Mutating an antibody Fv against a sigma factor

The target is a sigma factor from Streptosporangiaceae, possibly a single domain of it (its residues carry no prefix): MSGVEHDFGAFVAARATSLLRVAYLACGDETEAEDLLQTALERTYRKWDRVDHDNPEPYVRRVIVNAAISRARRRAVLSIVPMHSPPERPARGGGPG

The starting Fv, numbered sequentially along its heavy (H:) and light (L:) chains, is: VH: EVKLEESGGGLVQPGGSMKLSCVASGFTFGLVEMNWVRQSPEKGLEWVAEIYFRSSKYVTYYAESVKGRFTISSDKSKRSVYLQMNNLRAEDTGIYFCSLYEDVNHYWGQGTLVTVSS VL: QAVVTQESALTTSPGETVTLTCRSSTGAIDGRHDANWVQEKPDHLFTGLIGGTDDRNPGVPARFSGSLIGDKAALTITGAQTDDEAIYFCALEYKKTWVFGGGTKLTVL

Predicted structure:
């Protein structure tokens, strides 16, 4: 195992609980928070060689927030009937983008 | 809001040198990757160099076409990125953009023109 | 040396859905080579649209979406507007370097 992969695994093991709480605060749902954290960790892993390994947590938190915003926008779009015509299905107002 | 402003372009003769600067704001230093990208009619968009700050050190990468001639650097305290260009060639002519990645988000400056001509 | 290939030009009409594609000479595009989409308007005004293959940059309208279709990356504009007339570049990362496609000129008539 390369030192890069080892450092990432150790970071995740040490910080998973606190990062899960950040994910929960970002999306408000326990099940979605686990998926959100997984997404953020995968994105962070792909860029791990570009992350500050002495202090990676701020990077991961930013990814969590960005991913939460992206999911909220997708959820809001799927809830809104296409606006090119009169609403045909239940629609919600815009969500967090 | 992320803002990028390039400067330092102009006319230079082949074999000459020039230093480009980019002042960047609206982001957290150490969470971003900063780049120079150039555009020319002949080659379109061409990535030139990347710099980021990791574990108290700067890490750099270069396109093969500029290795040994160009040096990217950064000054955290001035929120600036530089591109030192030496032994310039006609093919280095183009508009040079500073760009910045934060996670999946990509930001661009307005560009500065470099003309390498006799 | 990796080559990124895009359609050179596409034409659409206001309200139509149009899809631009991005192909890598080195094989299928996947998550390891996060696809990025950038819009160029006159005069050399570049705006990041999509990063990580499918994540819209802040402020980018919802009609822009990114995806993987087969072995290619794709940018879809759902309900194209006349203001979407621009050149669209795909960028991919290879071995710590970046490669841009030649750009697709989108005309909206």
């Amino acid at each position: 195992m390369s030192g890069v992969e080892h450092d990432f695994g150790a970071f995740v093991a040490a910080r998973a609980t606190s990062l899960l709480r950040v994910a929960y605060l970002a999306c408000g749902d326990e099940t979605e928070a686990e998926d959100l954290l997984q997404t953020a960790l995968e994105r962070t892993y792909r860029k791990w060689d570009r992350v500050d390994h002495d202090n990676p947590e701020p990077y991961v938190r930013r990814v969590i927030v960005n991913a939460a915003i992206s999911r909220a926008r997708r959820r809001a779009v799927l809830s809104i009937v296409p606006m090119h015509s009169p609403p045909e299905r239940p629609a919600r107002g815009g969500g967090p983008g | 809001e992320v803002k990028l402003e390039e400067s330092g372009g102009g006319l230079v003769q082949p074999g000459g040198s020039m230093k480009l600067s980019c002042v960047a704001s609206g982001f957290t230093f150490g969470l971003v990757e900063m780049n120079w990208v150039r555009q020319s009619p002949e080659k379109g968009l061409e990535w030139v160099a990347e710099i980021y700050f990791r574990s108290s050190k700067y890490v750099t990468y270069y396109a093969e076409s500029v290795k040994g001639r160009f040096t990217i650097s950064s000054d955290k305290s001035k929120r600036s990125v530089y591109l030192q260009m030496n032994n310039l060639r006609a093919e280095d002519t183009g508009i040079y953009f500073c760009s910045l990645y934060e996670d999946v988000n990509h930001y661009w400056g307005q560009g500065t023109l470099v003309t390498v001509s006799s | 040396q990796a080559v990124v290939t895009q359609e050179s030009a596409l034409t659409t009409s206001p309200g139509e859905t149009v899809t631009l594609t991005c192909r890598s000479s080195t094989g299928a595009i996947d998550g390891r080579h996060d696809a990025n989409w950038v819009q160029e308007k006159p005069d050399h005004l570049f705006t990041g649209l999509i990063g990580g293959t499918d994540d819209r940059n802040p402020g980018v309208p919802a009609r822009f979406s990114g995806s993987l279709i087969g072995d290619k990356a794709a940018l879809t504009i759902t309900g194209a507007q006349t203001d979407d007339e621009a050149i669209y570049f795909c960028a991919l990362e290879y071995k710590k370097t970046w490669v841009f496609g030649g750009g697709t000129k989108l005309t909206v008539l």

All structures and binding effects here are model predictions, and experiments might show otherwise.

1. Would L to Y at position H:31 (CDR-H1), with E to Y at H:102 (CDR-H3), outcompete the starting sequence? H:L31 rests on P58 and Y59, while H:E102 lies against R62 in a salt bridge. No, the design is predicted to lose. It has no reliable pose, so its contacts are unknown. Losing the charge opposite R62 is a plausible cause, but the mutations cannot be judged separately.

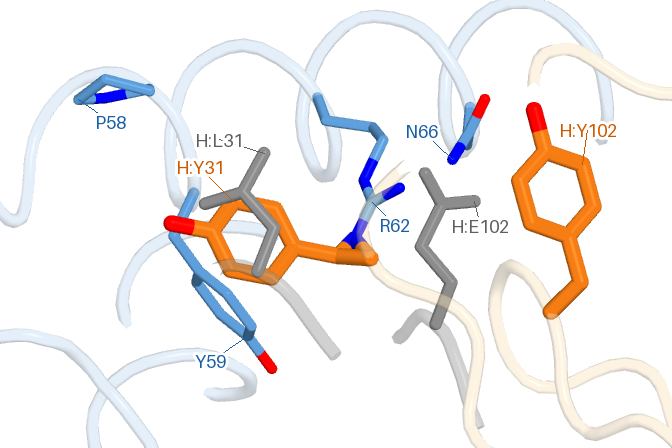
L to Y at H:31 and E to Y at H:102 near P58, Y59, R62 and N66, with old side chains gray, new ones orange and target residues blue. Dashes in these pictures mark polar contacts in a single prediction; a bond that most other predictions lack is treated as absent in the text.

2. Does R to M at position L:32 (CDR-L1), where the arginine only grazes R46, weaken or strengthen the association? It is predicted to do neither. L:M32 settles against Y45, and the L:G52 backbone gains a hydrogen bond to R46. These contacts apparently add little, and the parent sequence stays.

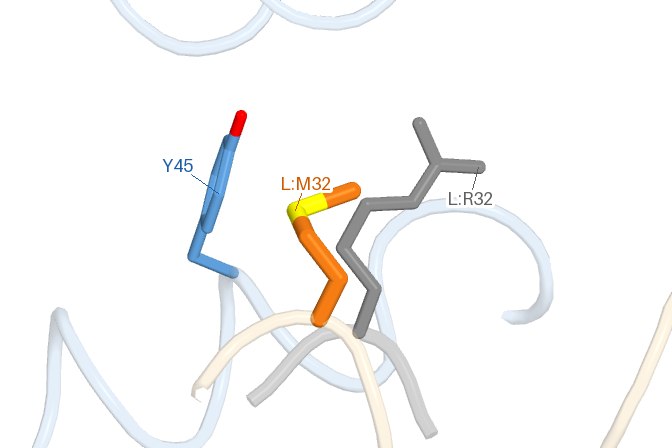
R to M at L:32 beside Y45, with the old binder laid onto the new pose.

3. Might L to I at position H:31, with R to K at H:54 and S to N at H:55 (both CDR-H2), be expected to bind more poorly? H:L31 covers P58 and Y59, H:R54 skims V51 and D52, and H:S55 skims D52 and H53. No, the model says it should bind better, and it becomes the parent sequence. H:I31 now reaches R62 too. H:K54 hydrogen-bonds to the D49 backbone and lies along D49, R50, V51 and H53, while H:N55 makes backbone hydrogen bonds with D52 and H53. L:D34 and L:E93 gain salt bridges to K47, though H:D103 loses its hydrogen bond there. A closer grip on the target's V51–D54 loop may explain the gain, but no single mutation can claim it.

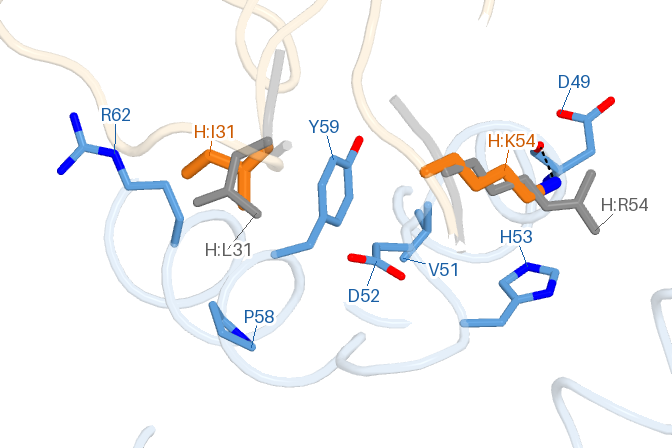
R to K at H:54 and L to I at H:31, with D49, V51, D52, H53, P58, Y59 and R62.

4. H:N105 (CDR-H3) brushes N66, and L:R32 brushes R46. True or false: N to E at position H:105, with R to Y at L:32, binds about as well as the parent sequence? False; the design is predicted to bind worse. No dependable pose emerges, and the faint original contacts do not explain the loss.

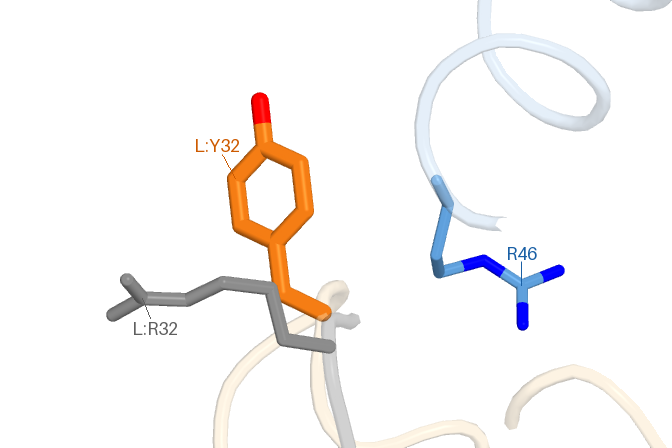
R to Y at L:32 near R46, with the variant laid onto the earlier pose.

5. Where does N to Q at position H:55 land relative to the parent sequence, whose asparagine makes backbone hydrogen bonds with D52 and H53? Below it, by prediction, and with an uncertain pose. Glutamine keeps the amide but adds a methylene, which may put it out of register with the target's loop.

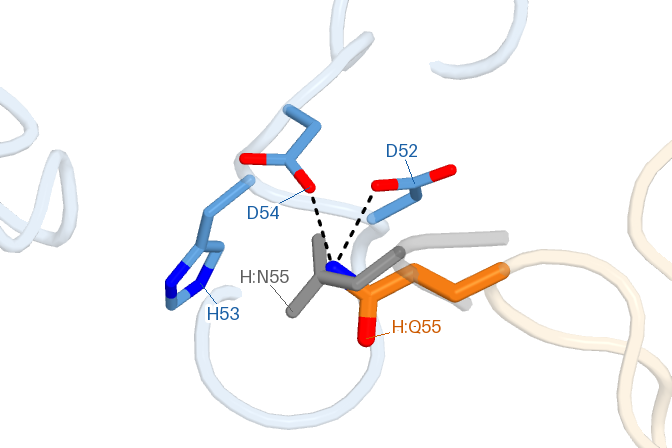
N to Q at H:55 beside D52, H53 and D54.

6. Would Y to F at position H:52 (CDR-H2), with E to L at H:102, outcompete the parent sequence? H:Y52 leans on R50, and H:E102 pairs with R62. No, it is predicted to lose heavily, and the model cannot place it with confidence. Leucine cannot form the salt bridge, though the missing tyrosine hydroxyl may also matter.

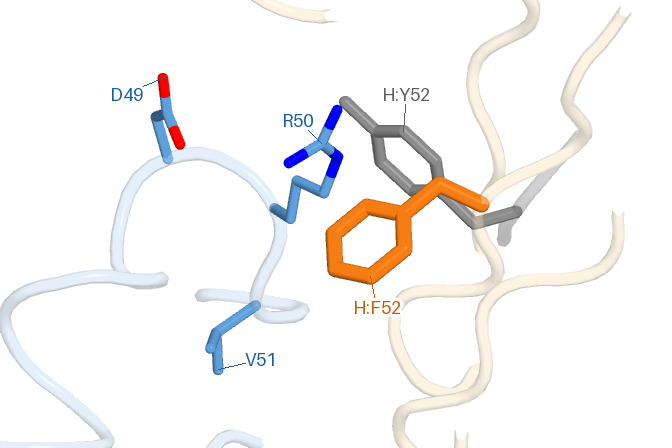
Y to F at H:52 near D49, R50 and V51, with the variant laid onto the earlier pose.

7. Does G to K at position L:31 (CDR-L1), where glycine now hardly meets R46, weaken or strengthen the association? It strengthens it in the model, and the mutation is kept. L:K31 lies against R46 despite their like charges. Packing by lysine's long hydrocarbon stem probably outweighs the repulsion.

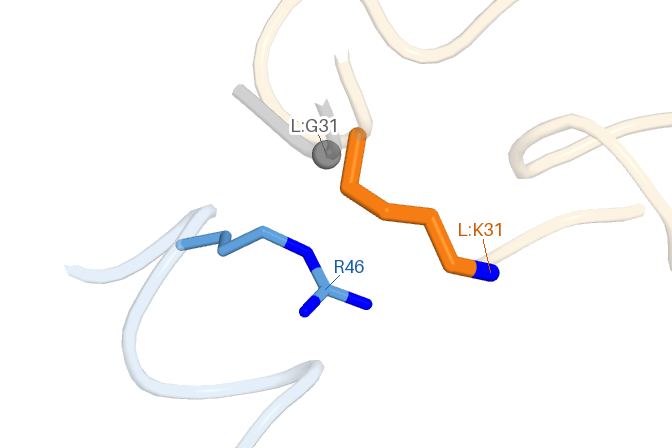
G to K at L:31 beside R46.

8. Might D to E at position L:55 (CDR-L2), with E to S at L:93 (CDR-L3), be expected to bind more poorly? L:D55 has a salt bridge to R43 and a hydrogen bond to S70, and L:E93 pairs with K47 and R50. No, better binding is predicted, and both mutations are carried forward. L:E55 keeps the aspartate's partners, while L:S93 makes no lasting contact. A backbone hydrogen bond to R50 passes from L:K96 to L:K95, and L:K96 loses its salt bridge to D49. These contacts do not explain the gain, but they suggest that some salt bridges are dispensable.

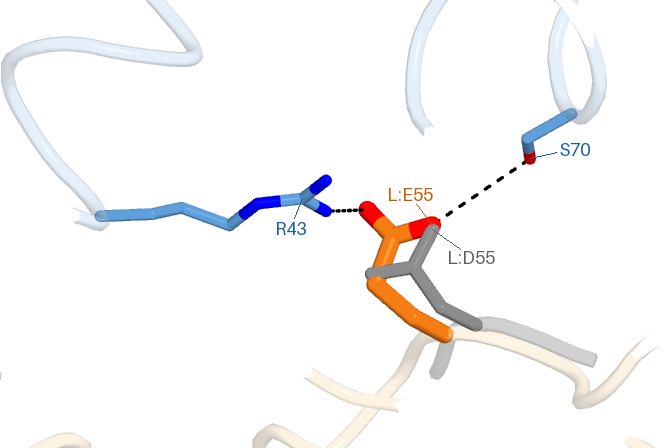
D to E at L:55 with R43 and S70.

9. H:K54 bonds to the D49 backbone and touches D49, V51 and H53. L:P58 (CDR-L2) grazes R73, and the L:K95 backbone (CDR-L3) bonds to R50. True or false: K to T at position H:54, P to Y at L:58 and K to R at L:95 together leave binding about equal? False; predicted binding is far worse, with no trustworthy pose. Threonine may be too short to replace lysine, but either light-chain mutation could share the blame.

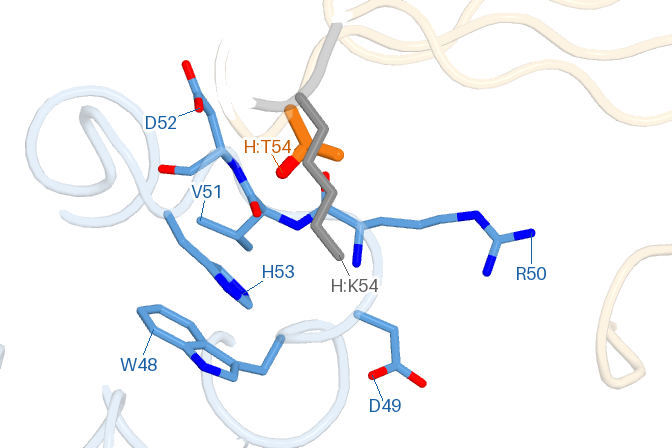
K to T at H:54 near target residues W48 through H53, with the variant laid onto the earlier pose.

10. Where does N to D at position H:105, with P to L at L:58, land relative to the parent sequence? The old residues only skim N66 and R73, respectively. It is predicted to land far below, and its pose is unresolved. Such light contacts offer no explanation, although the residues might help to shape their own loops.

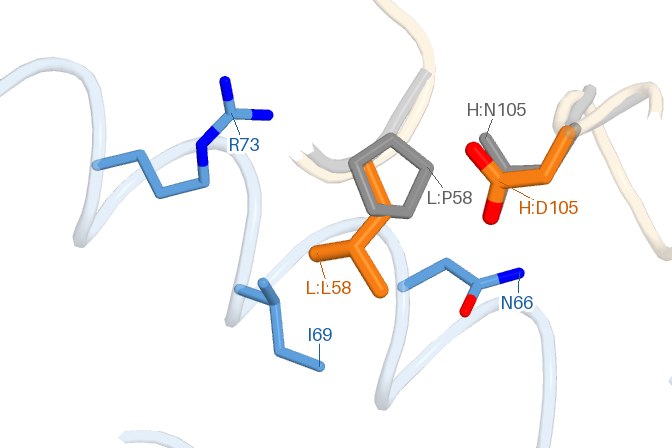
P to L at L:58 and N to D at H:105 near N66, I69 and R73, with the variant laid onto the earlier pose.

11. Would E to Y at position H:50, Y to N at H:52 and K to R at H:54, all in CDR-H2, outcompete the parent sequence? H:E50 forms a salt bridge with R50, H:Y52 lies against R50, and H:K54 holds the D49 backbone. No, a large loss is predicted. H:Y50 scarcely reaches R50, H:N52 bonds to its backbone, and H:R54 rests on R50 and D52 without the bond to D49. L:D34 and L:S93 engage R50 as L:K95 lets go, and H:D103 regains its bond to K47. These seem poor substitutes for the acid and ring around R50 and the hold on D49.

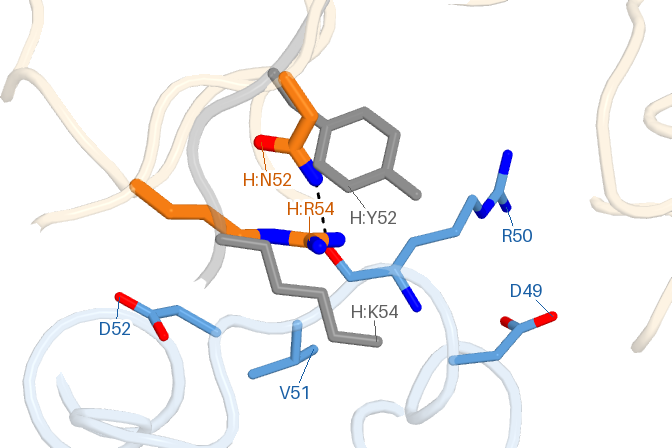
K to R at H:54 and Y to N at H:52 with D49, R50, V51 and D52, the old binder laid onto the new pose.

12. Does E to D at position H:102, where glutamate packs and pairs with R62, weaken or strengthen the association? It weakens it greatly in the prediction, leaving no convincing pose. The charge is unchanged, so glutamate's extra reach probably matters. That fits the losses in designs 1 and 6, which also remove it.

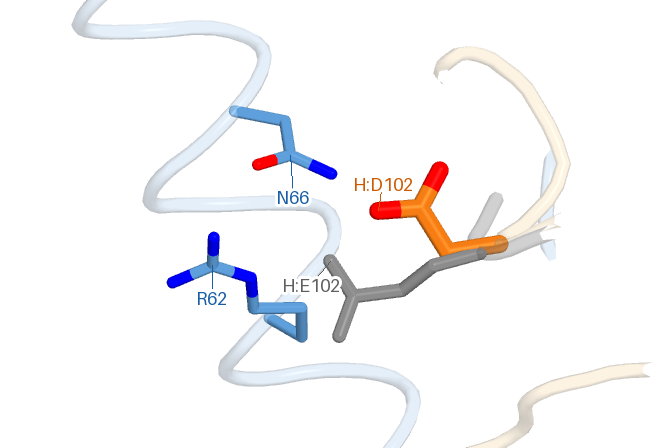
E to D at H:102 near R62 and N66, with the variant laid onto the earlier pose.

13. Might Y to F at position H:52 alone, where tyrosine leans on R50, be expected to bind more poorly? Yes, much poorer binding is expected. H:F52 touches R50 and Y59, but the binder shifts: H:I31 leaves R62, and H:K54 loses both H53 and its bond to D49. The loss seems to follow this shift, since the ring still meets R50.

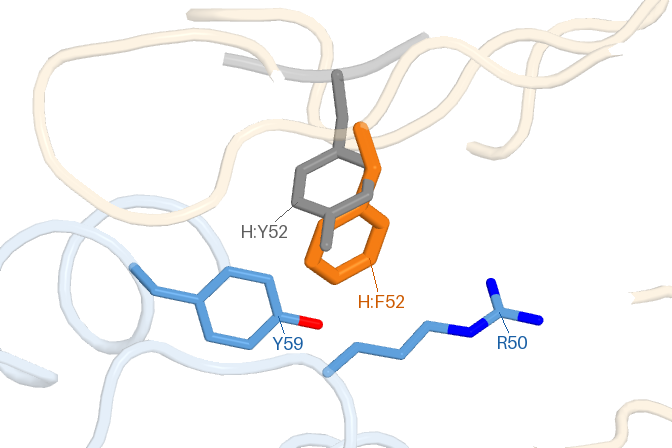
Y to F at H:52 with R50 and Y59, the old binder laid onto the new pose.

14. True or false: K to Y at position H:54, where lysine bonds to D49 and touches V51 and H53, binds about as well as the parent sequence? False; it is modelled as far worse. The binder adopts a different pose, with H:Y54 bonding to the backbone of the target's D52 and N55 and resting on D52, P58 and Y59. The rigid ring probably cannot fit where slender lysine does.

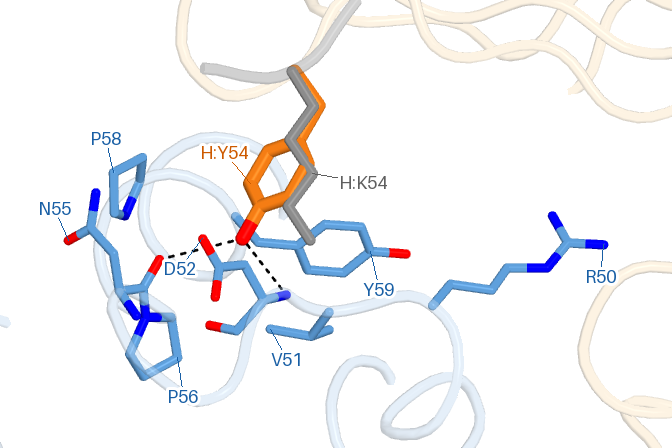
K to Y at H:54 with target residues R50, V51, D52, N55, P56, P58 and Y59, the old binder laid onto the new pose.

15. Where does S to W at position H:56 (CDR-H2), with Y to F at H:101 (CDR-H3), land relative to the parent sequence? H:S56 hydrogen-bonds to D54, and H:Y101 brushes K47. Far below it, the model predicts. H:W56 finds no stable contact, and H:F101 still only brushes K47. H:D103 regains its bond to K47, while L:A62 loses touch with V77. The lost bond to D54 may contribute, though neither mutation is tested alone.

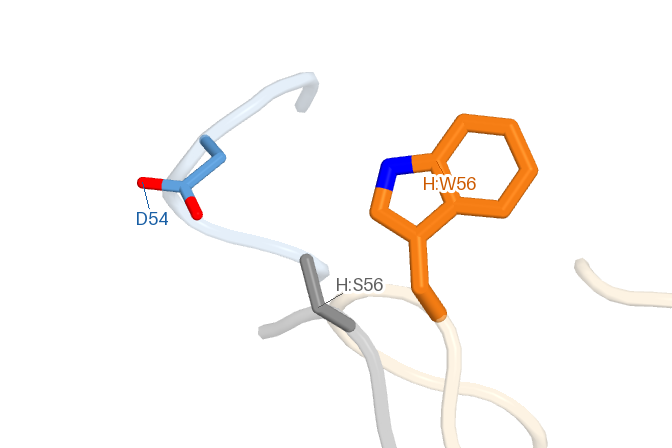
S to W at H:56 near D54.

16. Would Y to F at position H:52, with R to M at L:32, outcompete the parent sequence? H:Y52 lies against R50, and L:R32 now has no persistent contact. Yes, it is predicted to win, and it becomes the parent sequence. H:F52 stays on R50, joined by framework residue H:Y61, while L:M32 rests on R46 and H:D103 bonds to K47 again. Phenylalanine alone fares badly (design 13), and methionine is neutral in an earlier background (design 2). Perhaps methionine's hold on R46 steadies a pose in which phenylalanine works.

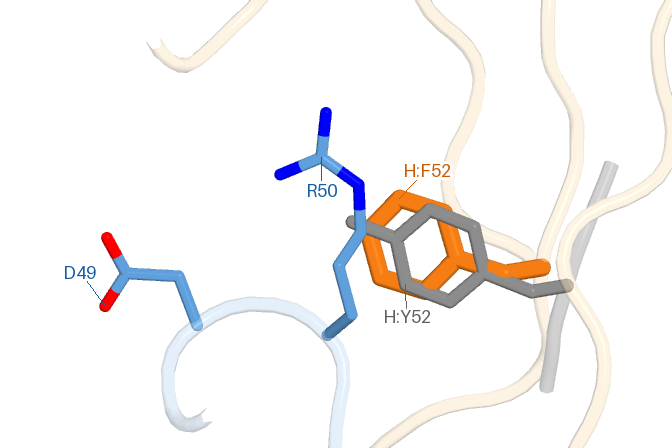
Y to F at H:52 beside D49 and R50.

17. Does I to K at position H:31, with E to D at H:50, weaken or strengthen the association? H:I31 covers P58, Y59 and R62, and H:E50 both packs and pairs with R50. It weakens it sharply in the model. H:K31 keeps P58 and R62 but loses Y59, and H:D50 keeps the salt bridge without the packing, although H:K54 gains contact with V51. Poorer packing at either site, or the new positive charge near R62, could be responsible.

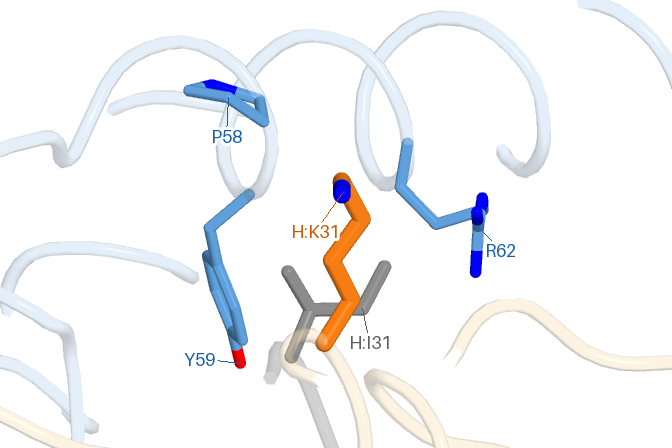
I to K at H:31 with P58, Y59 and R62.

Design 16 is the best overall, with a confidently modelled interface and far better predicted binding than the start. It carries the mutations of designs 3, 7, 8 and 16: VH: EVKLEESGGGLVQPGGSMKLSCVASGFTFGIVEMNWVRQSPEKGLEWVAEIFFKNSKYVTYYAESVKGRFTISSDKSKRSVYLQMNNLRAEDTGIYFCSLYEDVNHYWGQGTLVTVSS VL: QAVVTQESALTTSPGETVTLTCRSSTGAIDKMHDANWVQEKPDHLFTGLIGGTDERNPGVPARFSGSLIGDKAALTITGAQTDDEAIYFCALSYKKTWVFGGGTKLTVL

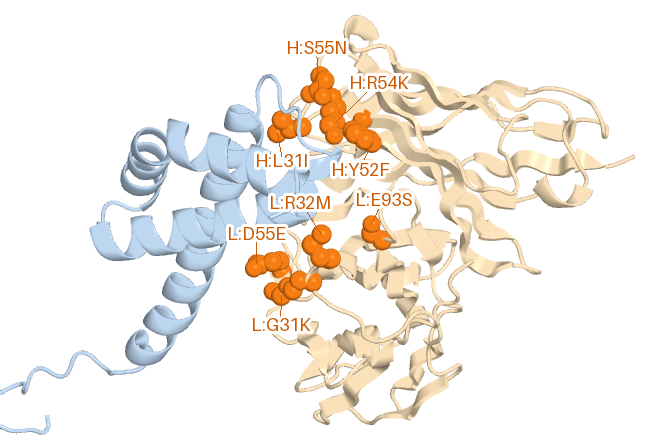
The whole final complex, with the target pale blue, the binder pale orange and side chains that differ from the start as orange spheres.

The predictions favor a binder that meets this target's helical arginines with both acids and packing. H:E33 and H:E50 pair with R50, the former also with K47, while H:F52 and H:Y61 lie against R50. H:D103 and L:E55 pair with R43, which H:V104 also touches. R62 appears to need the full length of glutamate at H:102. At R46, the long, flexible L:K31 and L:M32 are favored for their packing, and the methionine should accompany phenylalanine at H:52.

Elsewhere, the predictions favor a compact hydrophobic residue at H:31 over P58 and Y59, and lysine at H:54, asparagine at H:55 and probably serine at H:56 along the D49–D54 stretch. They argue against bulky rings at H:54 and perhaps H:56, and against assuming that a swap within a chemical class is safe: a single methylene at H:55 or H:102 is enough to lower predicted binding.